# Antibody variants against a Bacillus DUF3139 protein

The target is a DUF3139 domain-containing protein from the Bacillus cereus group. Its site combines a helical face, strands and loops, and carries many acidic side chains.

Target sequence: MDRDSWIKGTLITICVMLGSVSCYFIYSKGRSADAAIIESYKQEAKIKENNQVEQYKLVADKLQTQVDKVIIEDIEDYKKVISDKGMYKLTLLYDDTGRLKDIDTIEKIN

Starting antibody Fv: VH: QVQLVQSGAEVKKPGASVKVSCKASGYTYSSSIVNWVRQAPGQGLEWMGEIVFLSGTTYYDEKFQGRVTMTRDTSISTAYMELSRLRSDDTAVYYCARQFSYFGGLRLYWGQGTTVTVSS VL: DIQMTQSPSFLSASVGDRVTITCRASQSIYIYLAWYQQKPEKAPKRLINKASTLQSGVPSRFSGSGSGTEFTLTISSLQPEDFATYYCQQLYSNPKTFGQGTKLEIK

Predicted starting complex, target first:
């Protein structure tokens, strides 16, 4: 399951060598974490990665342009789209797992 | 504040169809995930399917595949669920539950329910 | 399809009691489970999402835990307004199936 046990062992050794007893204790407690919880974090990261690709496809399709002509910047509570079709304010619709499902709103700002 | 208003109660004969509407008002979003959930008298909740409001993409529970059609009219913020070839065991309260994206999260709103009675 | 099984189906308890309701999935749904409360002739109300995330306006006596296939809803000190039917729902994949429900009644 964990081919990276070498990495974990190395990190523990570094913590002990630096005199960080607290670091070792925290790492040991983390090792007792529920395997299903850890898999849930991995699943969330995969979903977020897929969303990054999918948002470009959705925006390009909506604006009738190509993915490589679209730049999406994250602003605090919306996204700014810069494209060959203009600039837009964008919000997205997600499901309960965090998967991107659709464009929520898109409004031209120039 | 978002409010979901469903169409009124319906009485149908076996073999007929029913179309239930679910209109969002109070604060308008361009898209949502609209779930349809039913509850037979004295029974639990049963998920029927969903429609992504803007795109119209649907997924139906296999139990209802071939009898259910979910549609929407984006111009009036209204989703529809149509169930055909009604049977007495389709007697239930039908709910819409619409999930909207807000900055900072997701919000889920429920309609008041629509009672559909199929009398033999 | 992912089947959701709640236990118990009926629970009788007194005000002040600590109540635990369990939901089991037929396969891993990770943490993608929600809990609902439904009172007679009312639409359900979401209490908890993602197994443990308390929803806005829900009293802190409600808590959720679990991951994978086993999930628990706990009411730490039962209040009169908590007598209702409780449902779990898996949200990991379609169809988004509900558990059969747990009716919580006053003893």
């Amino acid at each position: 399951m964990d081919r990276d046990s070498w990495i974990k062992g190395t990190l523990i050794t570094i913590c002990v060598m630096l005199g960080s007893v607290s670091c070792y204790f925290i790492y040991s407690k983390g090792r007792s974490a529920d395997a299903a919880i850890i898999e849930s974090y991995k699943q969330e990261a995969k979903i977020k990665e897929n969303n990054q690709v999918e948002q470009y496809k959705l925006v390009a399709d909506k604006l009738q342009t190509q993915v490589d002509k679209v730049i999406i910047e994250d602003i605090e509570d919306y996204k700014k789209v810069i494209s060959d079709k203009g600039m837009y304010k964008l919000t997205l619709l997600y499901d309960d797992t965090g998967r991107l499902k659709d464009i929520d709103t898109i409004e031209k700002i120039n | 504040q978002v409010q979901l208003v469903q169409s009124g109660a319906e009485v149908k004969k076996p073999g007929a169809s029913v179309k239930v509407s679910c209109k969002a008002s109070g604060y308008t979003y361009s898209s949502s995930i609209v779930n349809w959930v039913r509850q037979a008298p004295g029974q639990g909740l049963e998920w029927m399917g969903e429609i992504v409001f803007l795109s119209g993409t649907t997924y139906y529970d296999e139990k209802f595949q071939g009898r259910v059609t979910m549609t929407r009219d984006t111009s009036i913020s209204t989703a529809y669920m149509e169930l055909s070839r009604l049977r007495s065991d389709d007697t239930a309260v039908y709910y819409c539950a619409r999930q909207f994206s807000y900055f900072g999260g997701l919000r889920l709103y429920w309609g008041q329910g629509t009672t559909v009675t199929v009398s033999s | 399809d992912i089947q959701m099984t709640q236990s118990p189906s009926f629970l009788s308890a007194s005000v002040g009691d600590r109540v635990t309701i369990t939901c089991r999935a037929s396969q891993s749904i990770y943490i993608y489970l929600a809990w609902y409360q439904q009172k007679p002739e009312k639409a359900p109300k979401r209490l908890i999402n993602k197994a443990s995330t308390l929803q806005s306006g829900v009293p802190s006596r409600f808590s959720g835990s679990g991951s994978g296939t086993e999930f628990t809803l706990t009411i730490s000190s039962l209040q009169p307004e908590d007598f209702a039917t409780y449902y779990c729902q898996q949200l990991y994949s379609n169809p988004k199936t509900f558990g059969q429900g747990t009716k919580l009644e006053i003893k």

All structures here are computed, and each effect on binding reflects a calculated assessment of the interface rather than a measurement. Antibody residues are marked heavy or light and numbered sequentially along each chain; unmarked residues belong to the target. Each trial alters the parent sequence, meaning the best design so far.

## Trial 1

Problem: What do heavy Ser31Arg and light Ile31Leu, in each chain's first CDR, do to binding?

Solution: Predicted binding is weaker, and the parent sequence stays. Heavy Ser31 hydrogen-bonds to Asp102 and, through its backbone, to Asp104, while light Ile31 rests on Ser40. The variant cannot be placed reliably, so its contacts offer no explanation.

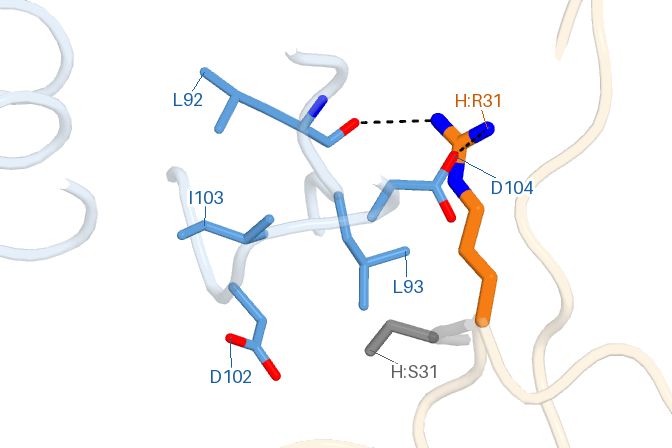
Heavy Ser31Arg is shown with the old side chain gray, the new one orange and target residues, including Asp102 and Asp104, blue. Throughout, dashed lines are the polar contacts of just the one model drawn; a bond that most other predictions lack is treated as absent in the text.

## Trial 2

Problem: How do heavy Leu54His in CDR-H2 and heavy Phe103Lys in CDR-H3 fare?

Solution: The pair is far superior by the score and is carried forward. Heavy Leu54 only grazes Asp102 and Ile103, whereas histidine bonds to the Ile103 backbone and uses its own backbone to bond to Asp102. Heavy Lys103 keeps phenylalanine's packing on Asp77 and adds a salt bridge. Together these polar contacts probably outweigh a lost bond from heavy Ser30 to the Asp104 backbone.

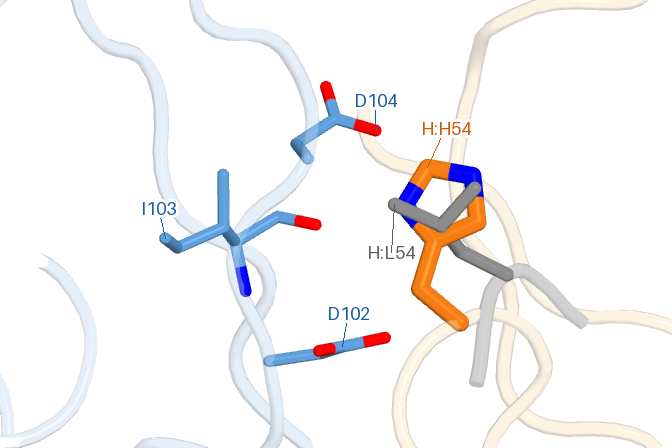
Heavy Leu54His appears beside target Asp102, Ile103 and Asp104.

## Trial 3

Problem: What follows from heavy Val52Tyr in CDR-H2 with heavy Ser101Ile in CDR-H3?

Solution: The variant is expected to be a much weaker binder and is dropped. Heavy Val52 lies against Lys101 and Asp102, and heavy Ser101 against Leu93. Larger side chains may crowd these strands, though no dependable model of the complex emerges.

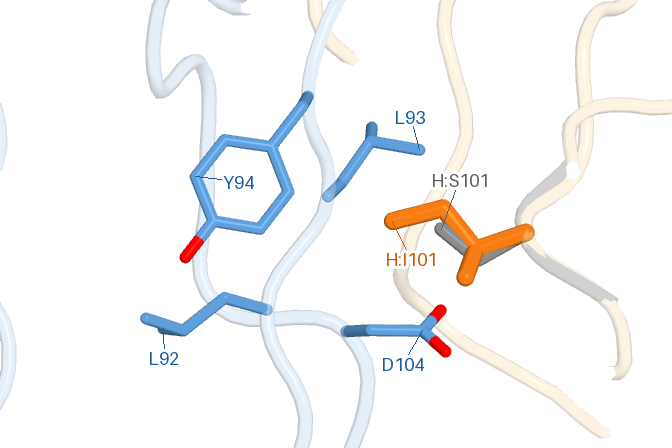
Heavy Ser101Ile is overlaid on the parent's pose near target Leu93 and Tyr94.

## Trial 4

Problem: How does the framework change light Asn49Tyr compare?

Solution: It is computed to be unfavorable, so asparagine stays. The amide hydrogen-bonds to Asp96, which tyrosine hardly contacts. Losing that bond is the likely cost.

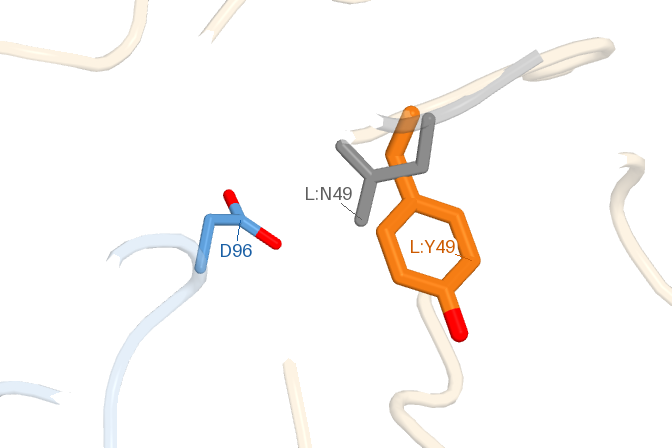
Light Asn49Tyr is shown by target Asp96, with the parent laid onto the variant's pose.

## Trial 5

Problem: What happens when heavy His54Arg and light Tyr32Asp add charges to CDR-H2 and CDR-L1?

Solution: Predicted binding is weaker, and neither is kept. Heavy Arg54 retains the Ile103 backbone bond and forms a salt bridge with Asp102, but approaches the positive Lys62. Light Asp32 still touches Thr97 and pairs with Arg99. Repulsion, plus the Asp102 bonds lost by heavy Ser31 and heavy Ser55, may outweigh the new bridges.

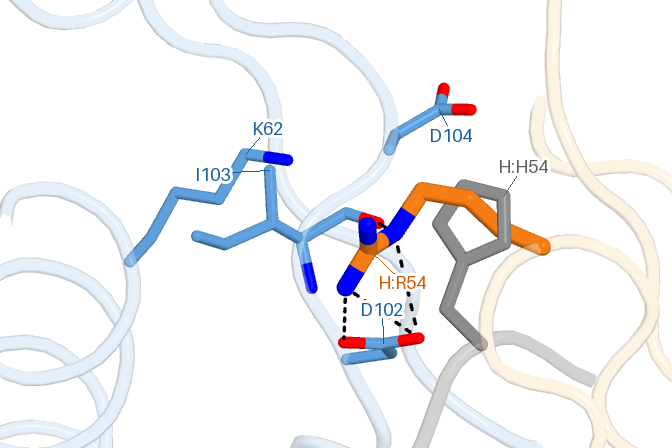
Heavy His54Arg is drawn with target Lys62, Asp102 and Ile103.

## Trial 6

Problem: Where do heavy Val52Ile, heavy Phe100Asp and heavy Leu106Asn, spanning CDR-H2 and CDR-H3, leave the design?

Solution: It is far inferior by the score, and the parent sequence stands. Heavy Ile52 packs as valine does. Heavy Phe100 skims Leu93, while its replacement finds no stable partner. Heavy Asn106 trades packing on Asp96 for bonds to the Tyr94 and Asp95 backbones. Elsewhere, some contacts form, but bonds to Asp102 and Asp96 disappear. An unpaired negative charge near this acidic surface may be costly, although that change is not isolated.

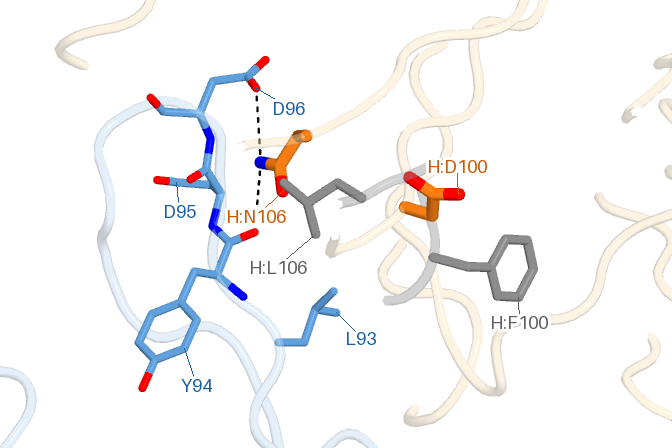
Heavy Leu106Asn and heavy Phe100Asp appear with target Leu93 through Asp96.

## Trial 7

Problem: What does heavy Ser32Arg do alone in CDR-H1?

Solution: It is computed to be highly unfavorable and is discarded. Serine only brushes Leu93, and the arginine variant has no trustworthy placement. Such a faint contact cannot explain the loss; perhaps a long side chain lacks room.

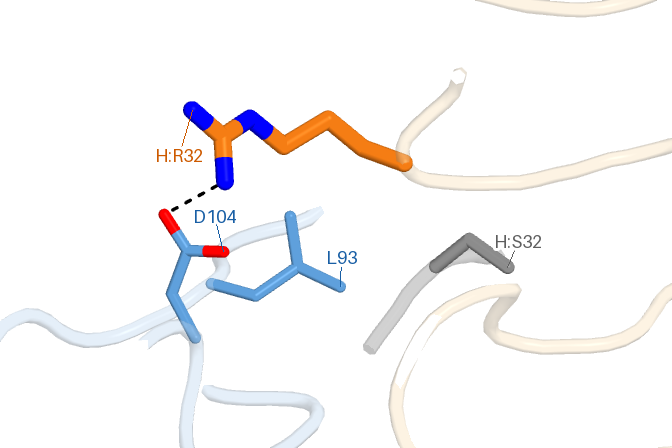
Heavy Ser32Arg is shown near target Leu93 and Asp104.

## Trial 8

Problem: How do heavy Ile33Trp in CDR-H1 and heavy Val52Lys in CDR-H2 perform?

Solution: Predicted binding is much weaker, so both are dropped. Heavy Ile33 nestles against Leu93, Asp95 and Lys101, and heavy Val52 also meets Lys101. The new arrangement is uncertain, but tryptophan's bulk or a like charge beside Lys101 could disrupt this patch.

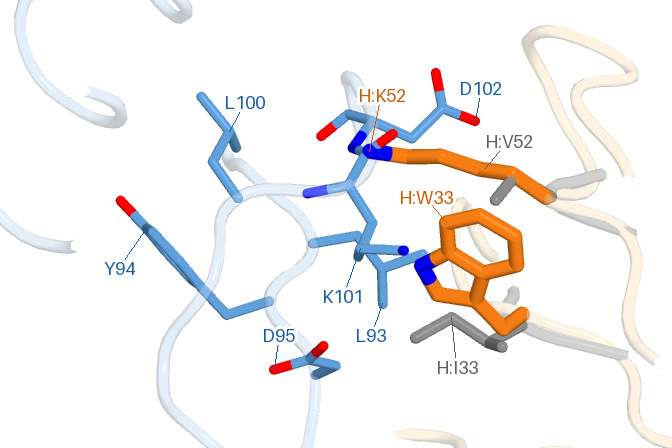
Heavy Ile33Trp and heavy Val52Lys are overlaid on the parent's pose by target Leu93, Asp95, Lys101 and Asp102.

## Trial 9

Problem: What about the polar exchanges heavy Ser55Asn in CDR-H2 and heavy Gln99His in CDR-H3?

Solution: The pair is far inferior by the score and is set aside. The heavy Ser55 backbone bonds to Asp102, and heavy Gln99 to Asp96. Without a credible pose for the variant, the fate of these bonds is unknown.

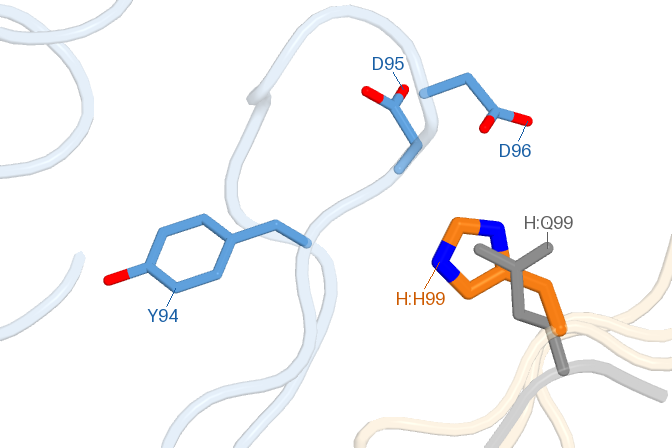
Heavy Gln99His appears beside target Tyr94, Asp95 and Asp96.

## Trial 10

Problem: What results from heavy Ser31His in CDR-H1 with light Leu91Thr in CDR-L3?

Solution: A much weaker binder is expected, and the parent sequence remains. Heavy Ser31 bonds to Asp102 and Asp104, while light Leu91 leans on Asp96. A ring may fit poorly in serine's place, but the complex is not confidently modelled and either change could contribute.

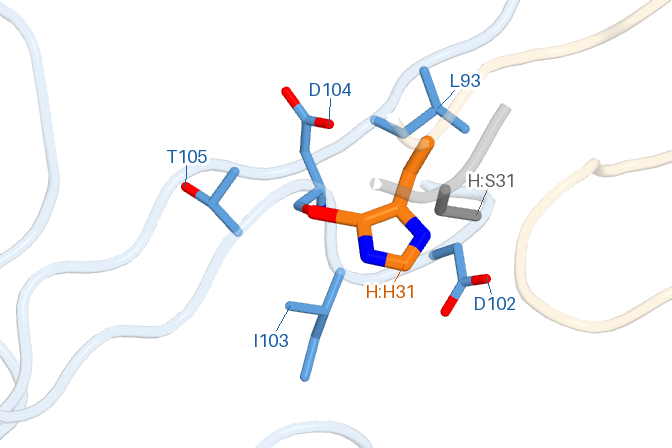
Heavy Ser31His is drawn with target Leu93 and Asp102 through Thr105.

## Trial 11

Problem: How does heavy Leu106Asn in CDR-H3 behave by itself?

Solution: Predicted binding is stronger, and the change is kept. Leucine simply packs against Asp96, whereas asparagine hydrogen-bonds to it and to the Tyr94 and Asp95 backbones. Heavy Gln99 shifts its bond from Asp96 to the Tyr94 backbone. An amide appears to suit this polar stretch, suggesting that the loss in trial 6 involves the accompanying changes.

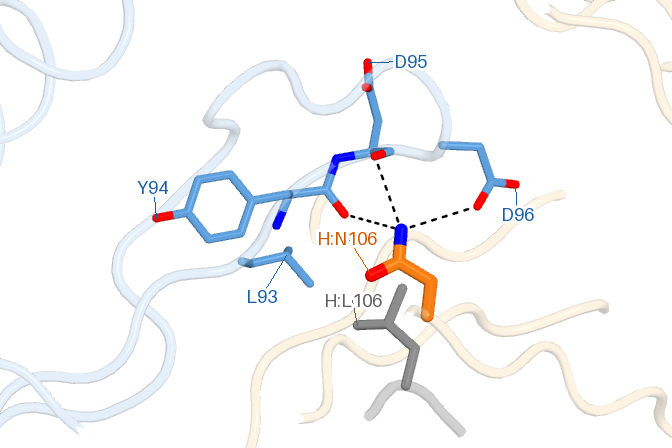
Heavy Leu106Asn is shown with target Tyr94, Asp95 and Asp96.

## Trial 12

Problem: What is the combined effect of heavy Gln99Tyr, light Ile31Asn and light Asn49Tyr?

Solution: It is computed to be very unfavorable, and none is retained. Heavy Tyr99 gives up the Tyr94 backbone bond to pack on Asp95 and Asp96, bonding to the latter. Light position 31 stays marginal, and light Tyr49 forfeits the Asp96 bond. Heavy Asn106 also loses its backbone partners, and these losses probably outweigh new contacts elsewhere.

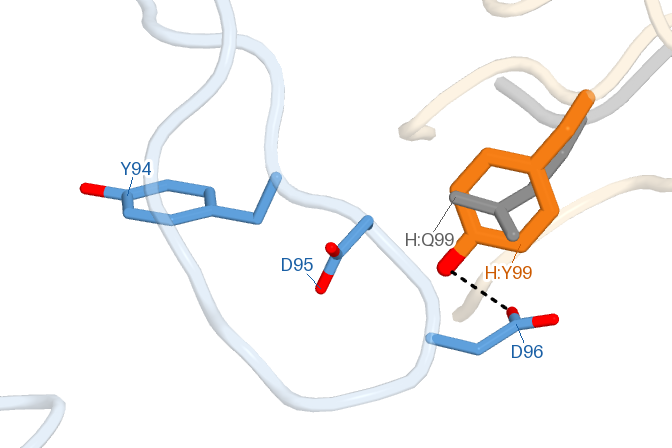
Heavy Gln99Tyr appears near target Tyr94, Asp95 and Asp96.

## Trial 13

Problem: How do heavy Tyr29Arg, light Ile31Leu and light Tyr32Trp fare in the first CDRs?

Solution: This variant is superior by the score and becomes the parent sequence. Heavy Tyr29 scarcely reaches Asp104 and Thr105, while arginine forms a salt bridge with Glu107. Light Leu31 firms up a glancing contact with Ser40, and light Trp32 extends packing from Thr97 to helical Gln43 and Glu44. Charge pairing and broader packing may both help.

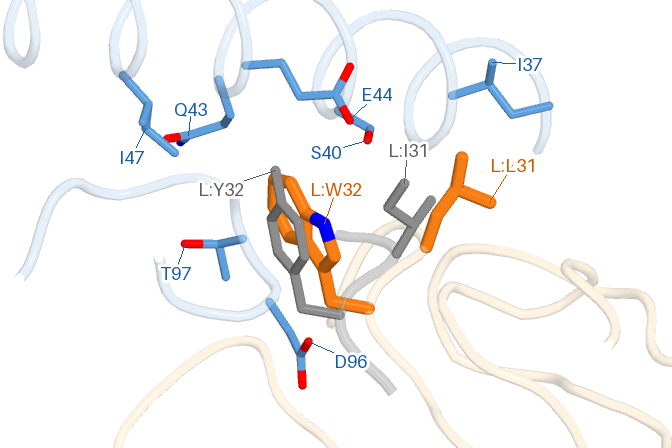
Light Tyr32Trp and light Ile31Leu are drawn with target Ser40, Gln43, Glu44 and Thr97.

## Trial 14

Problem: What comes of the CDR changes heavy Ile33Thr, heavy Lys103Tyr, heavy Asn106Arg and light Tyr30Lys?

Solution: Predicted binding is far weaker, and all are dropped. They remove the heavy Lys103 charge that pairs with Glu76 and Asp77, and the hydrogen-bonding amide of heavy Asn106. They also replace heavy Ile33 on the strands and light Tyr30 on Glu39 and Ser40. No reliable structure results, and the blame cannot be divided.

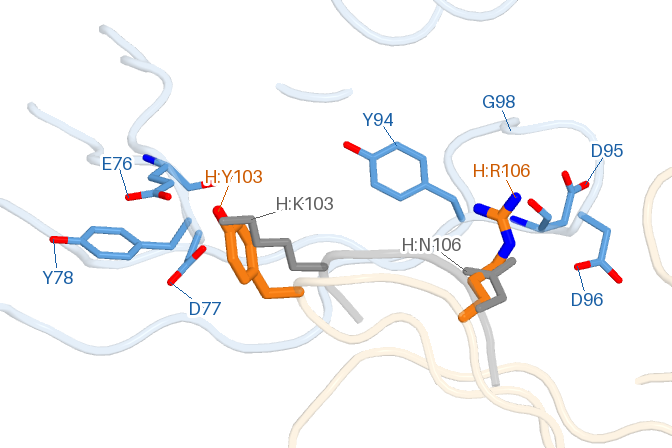
Heavy Lys103Tyr and heavy Asn106Arg are overlaid on the parent's pose near target Glu76, Asp77 and Tyr94 through Asp96.

## Trial 15

Problem: What does heavy Ser31Lys do alone in CDR-H1?

Solution: It is expected to give a much weaker binder, so serine stays. The variant cannot be positioned with confidence, although serine's partners, Asp102 and Asp104, might attract a lysine. Since variants with arginine or histidine here also lose, small size seems to matter more than complementary charge.

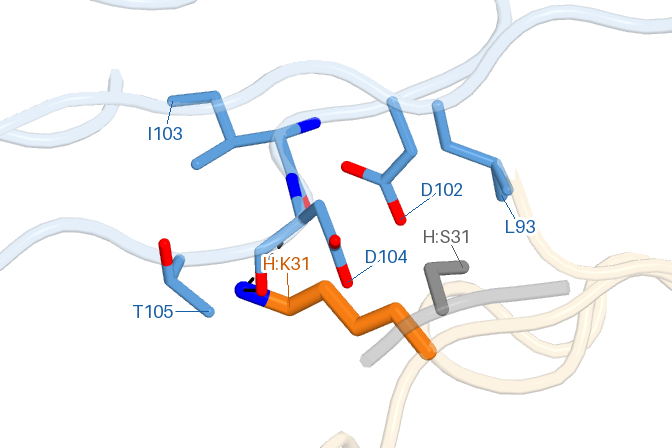
Heavy Ser31Lys is shown beside target Asp102, Ile103 and Asp104.

## Trial 16

Problem: How do heavy Ser30His and heavy Gln99Ile combine with the reversions light Leu31Ile and light Trp32Tyr?

Solution: The set is computed to be favorable and is adopted. Heavy His30 packs on Asp104 and Thr105, which serine only grazes, and bonds to Asp104. Heavy Ile99 exchanges the Tyr94 backbone bond for packing on Asp96. Light Ile31 meets Glu44 instead of Ser40. Light Tyr32 keeps Gln43 and Thr97, adds Ile47 and hydrogen-bonds to Glu44. Elsewhere, heavy Glu50 regains a salt bridge with Lys101, while light Leu91 leaves Asp96. No single change can take the credit.

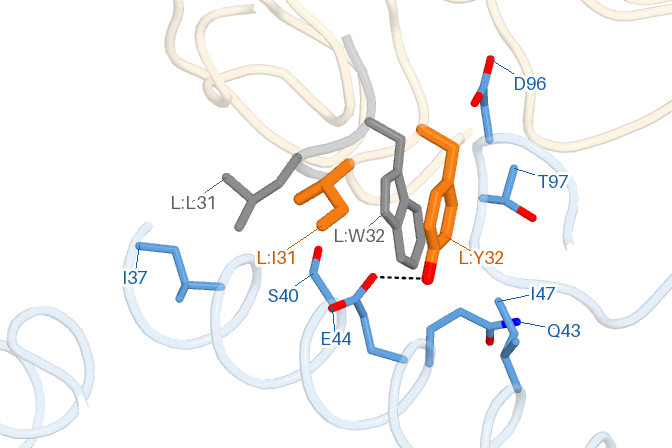
Light Trp32Tyr and light Leu31Ile appear with target Ser40, Gln43, Glu44, Ile47 and Thr97.

## What this target wants

The trial 16 design is the best overall, with a confidently modelled interface and much stronger predicted binding than the start. Its heavy chain carries Tyr29Arg, Ser30His, Leu54His, Gln99Ile, Phe103Lys and Leu106Asn, and its light chain matches the start.

Final sequence: VH: QVQLVQSGAEVKKPGASVKVSCKASGYTRHSSIVNWVRQAPGQGLEWMGEIVFHSGTTYYDEKFQGRVTMTRDTSISTAYMELSRLRSDDTAVYYCARIFSYKGGNRLYWGQGTTVTVSS VL: DIQMTQSPSFLSASVGDRVTITCRASQSIYIYLAWYQQKPEKAPKRLINKASTLQSGVPSRFSGSGSGTEFTLTISSLQPEDFATYYCQQLYSNPKTFGQGTKLEIK

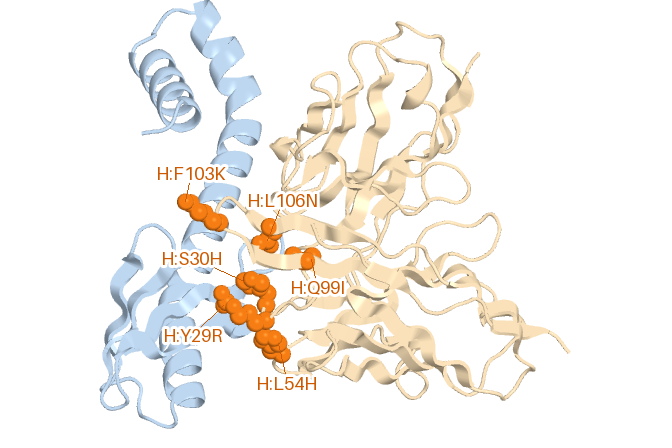
The final complex shows the target in pale blue, the antibody in pale orange and side chains differing from the start as orange spheres.

The predictions favor selective charge pairing: heavy Lys103 with Asp77, heavy Arg29 with Glu107, heavy Glu50 with Lys101, light Arg46 with Asp96 and light Lys50 with Glu44, though none is tested alone. Single changes support amides at heavy 106 and light 49, which hydrogen-bond along Tyr94 to Asp96.

Against the strands, the favored design keeps small serines at heavy 31, 32, 55 and 101, with compact hydrophobic residues at heavy 33 and 52. Heavy His30 engages Asp104 and heavy Ile99 covers Asp96, while heavy His54 is no longer a clear contact. Tyrosines at light 30 and 32 cover the helix.

The predictions disfavor long basic side chains at heavy 31 and 32 and tyrosine at light 49. Less certainly, they argue against added bulk at heavy 33, 52 and 101, positive charge near Lys62, and an unpaired acid at heavy 100.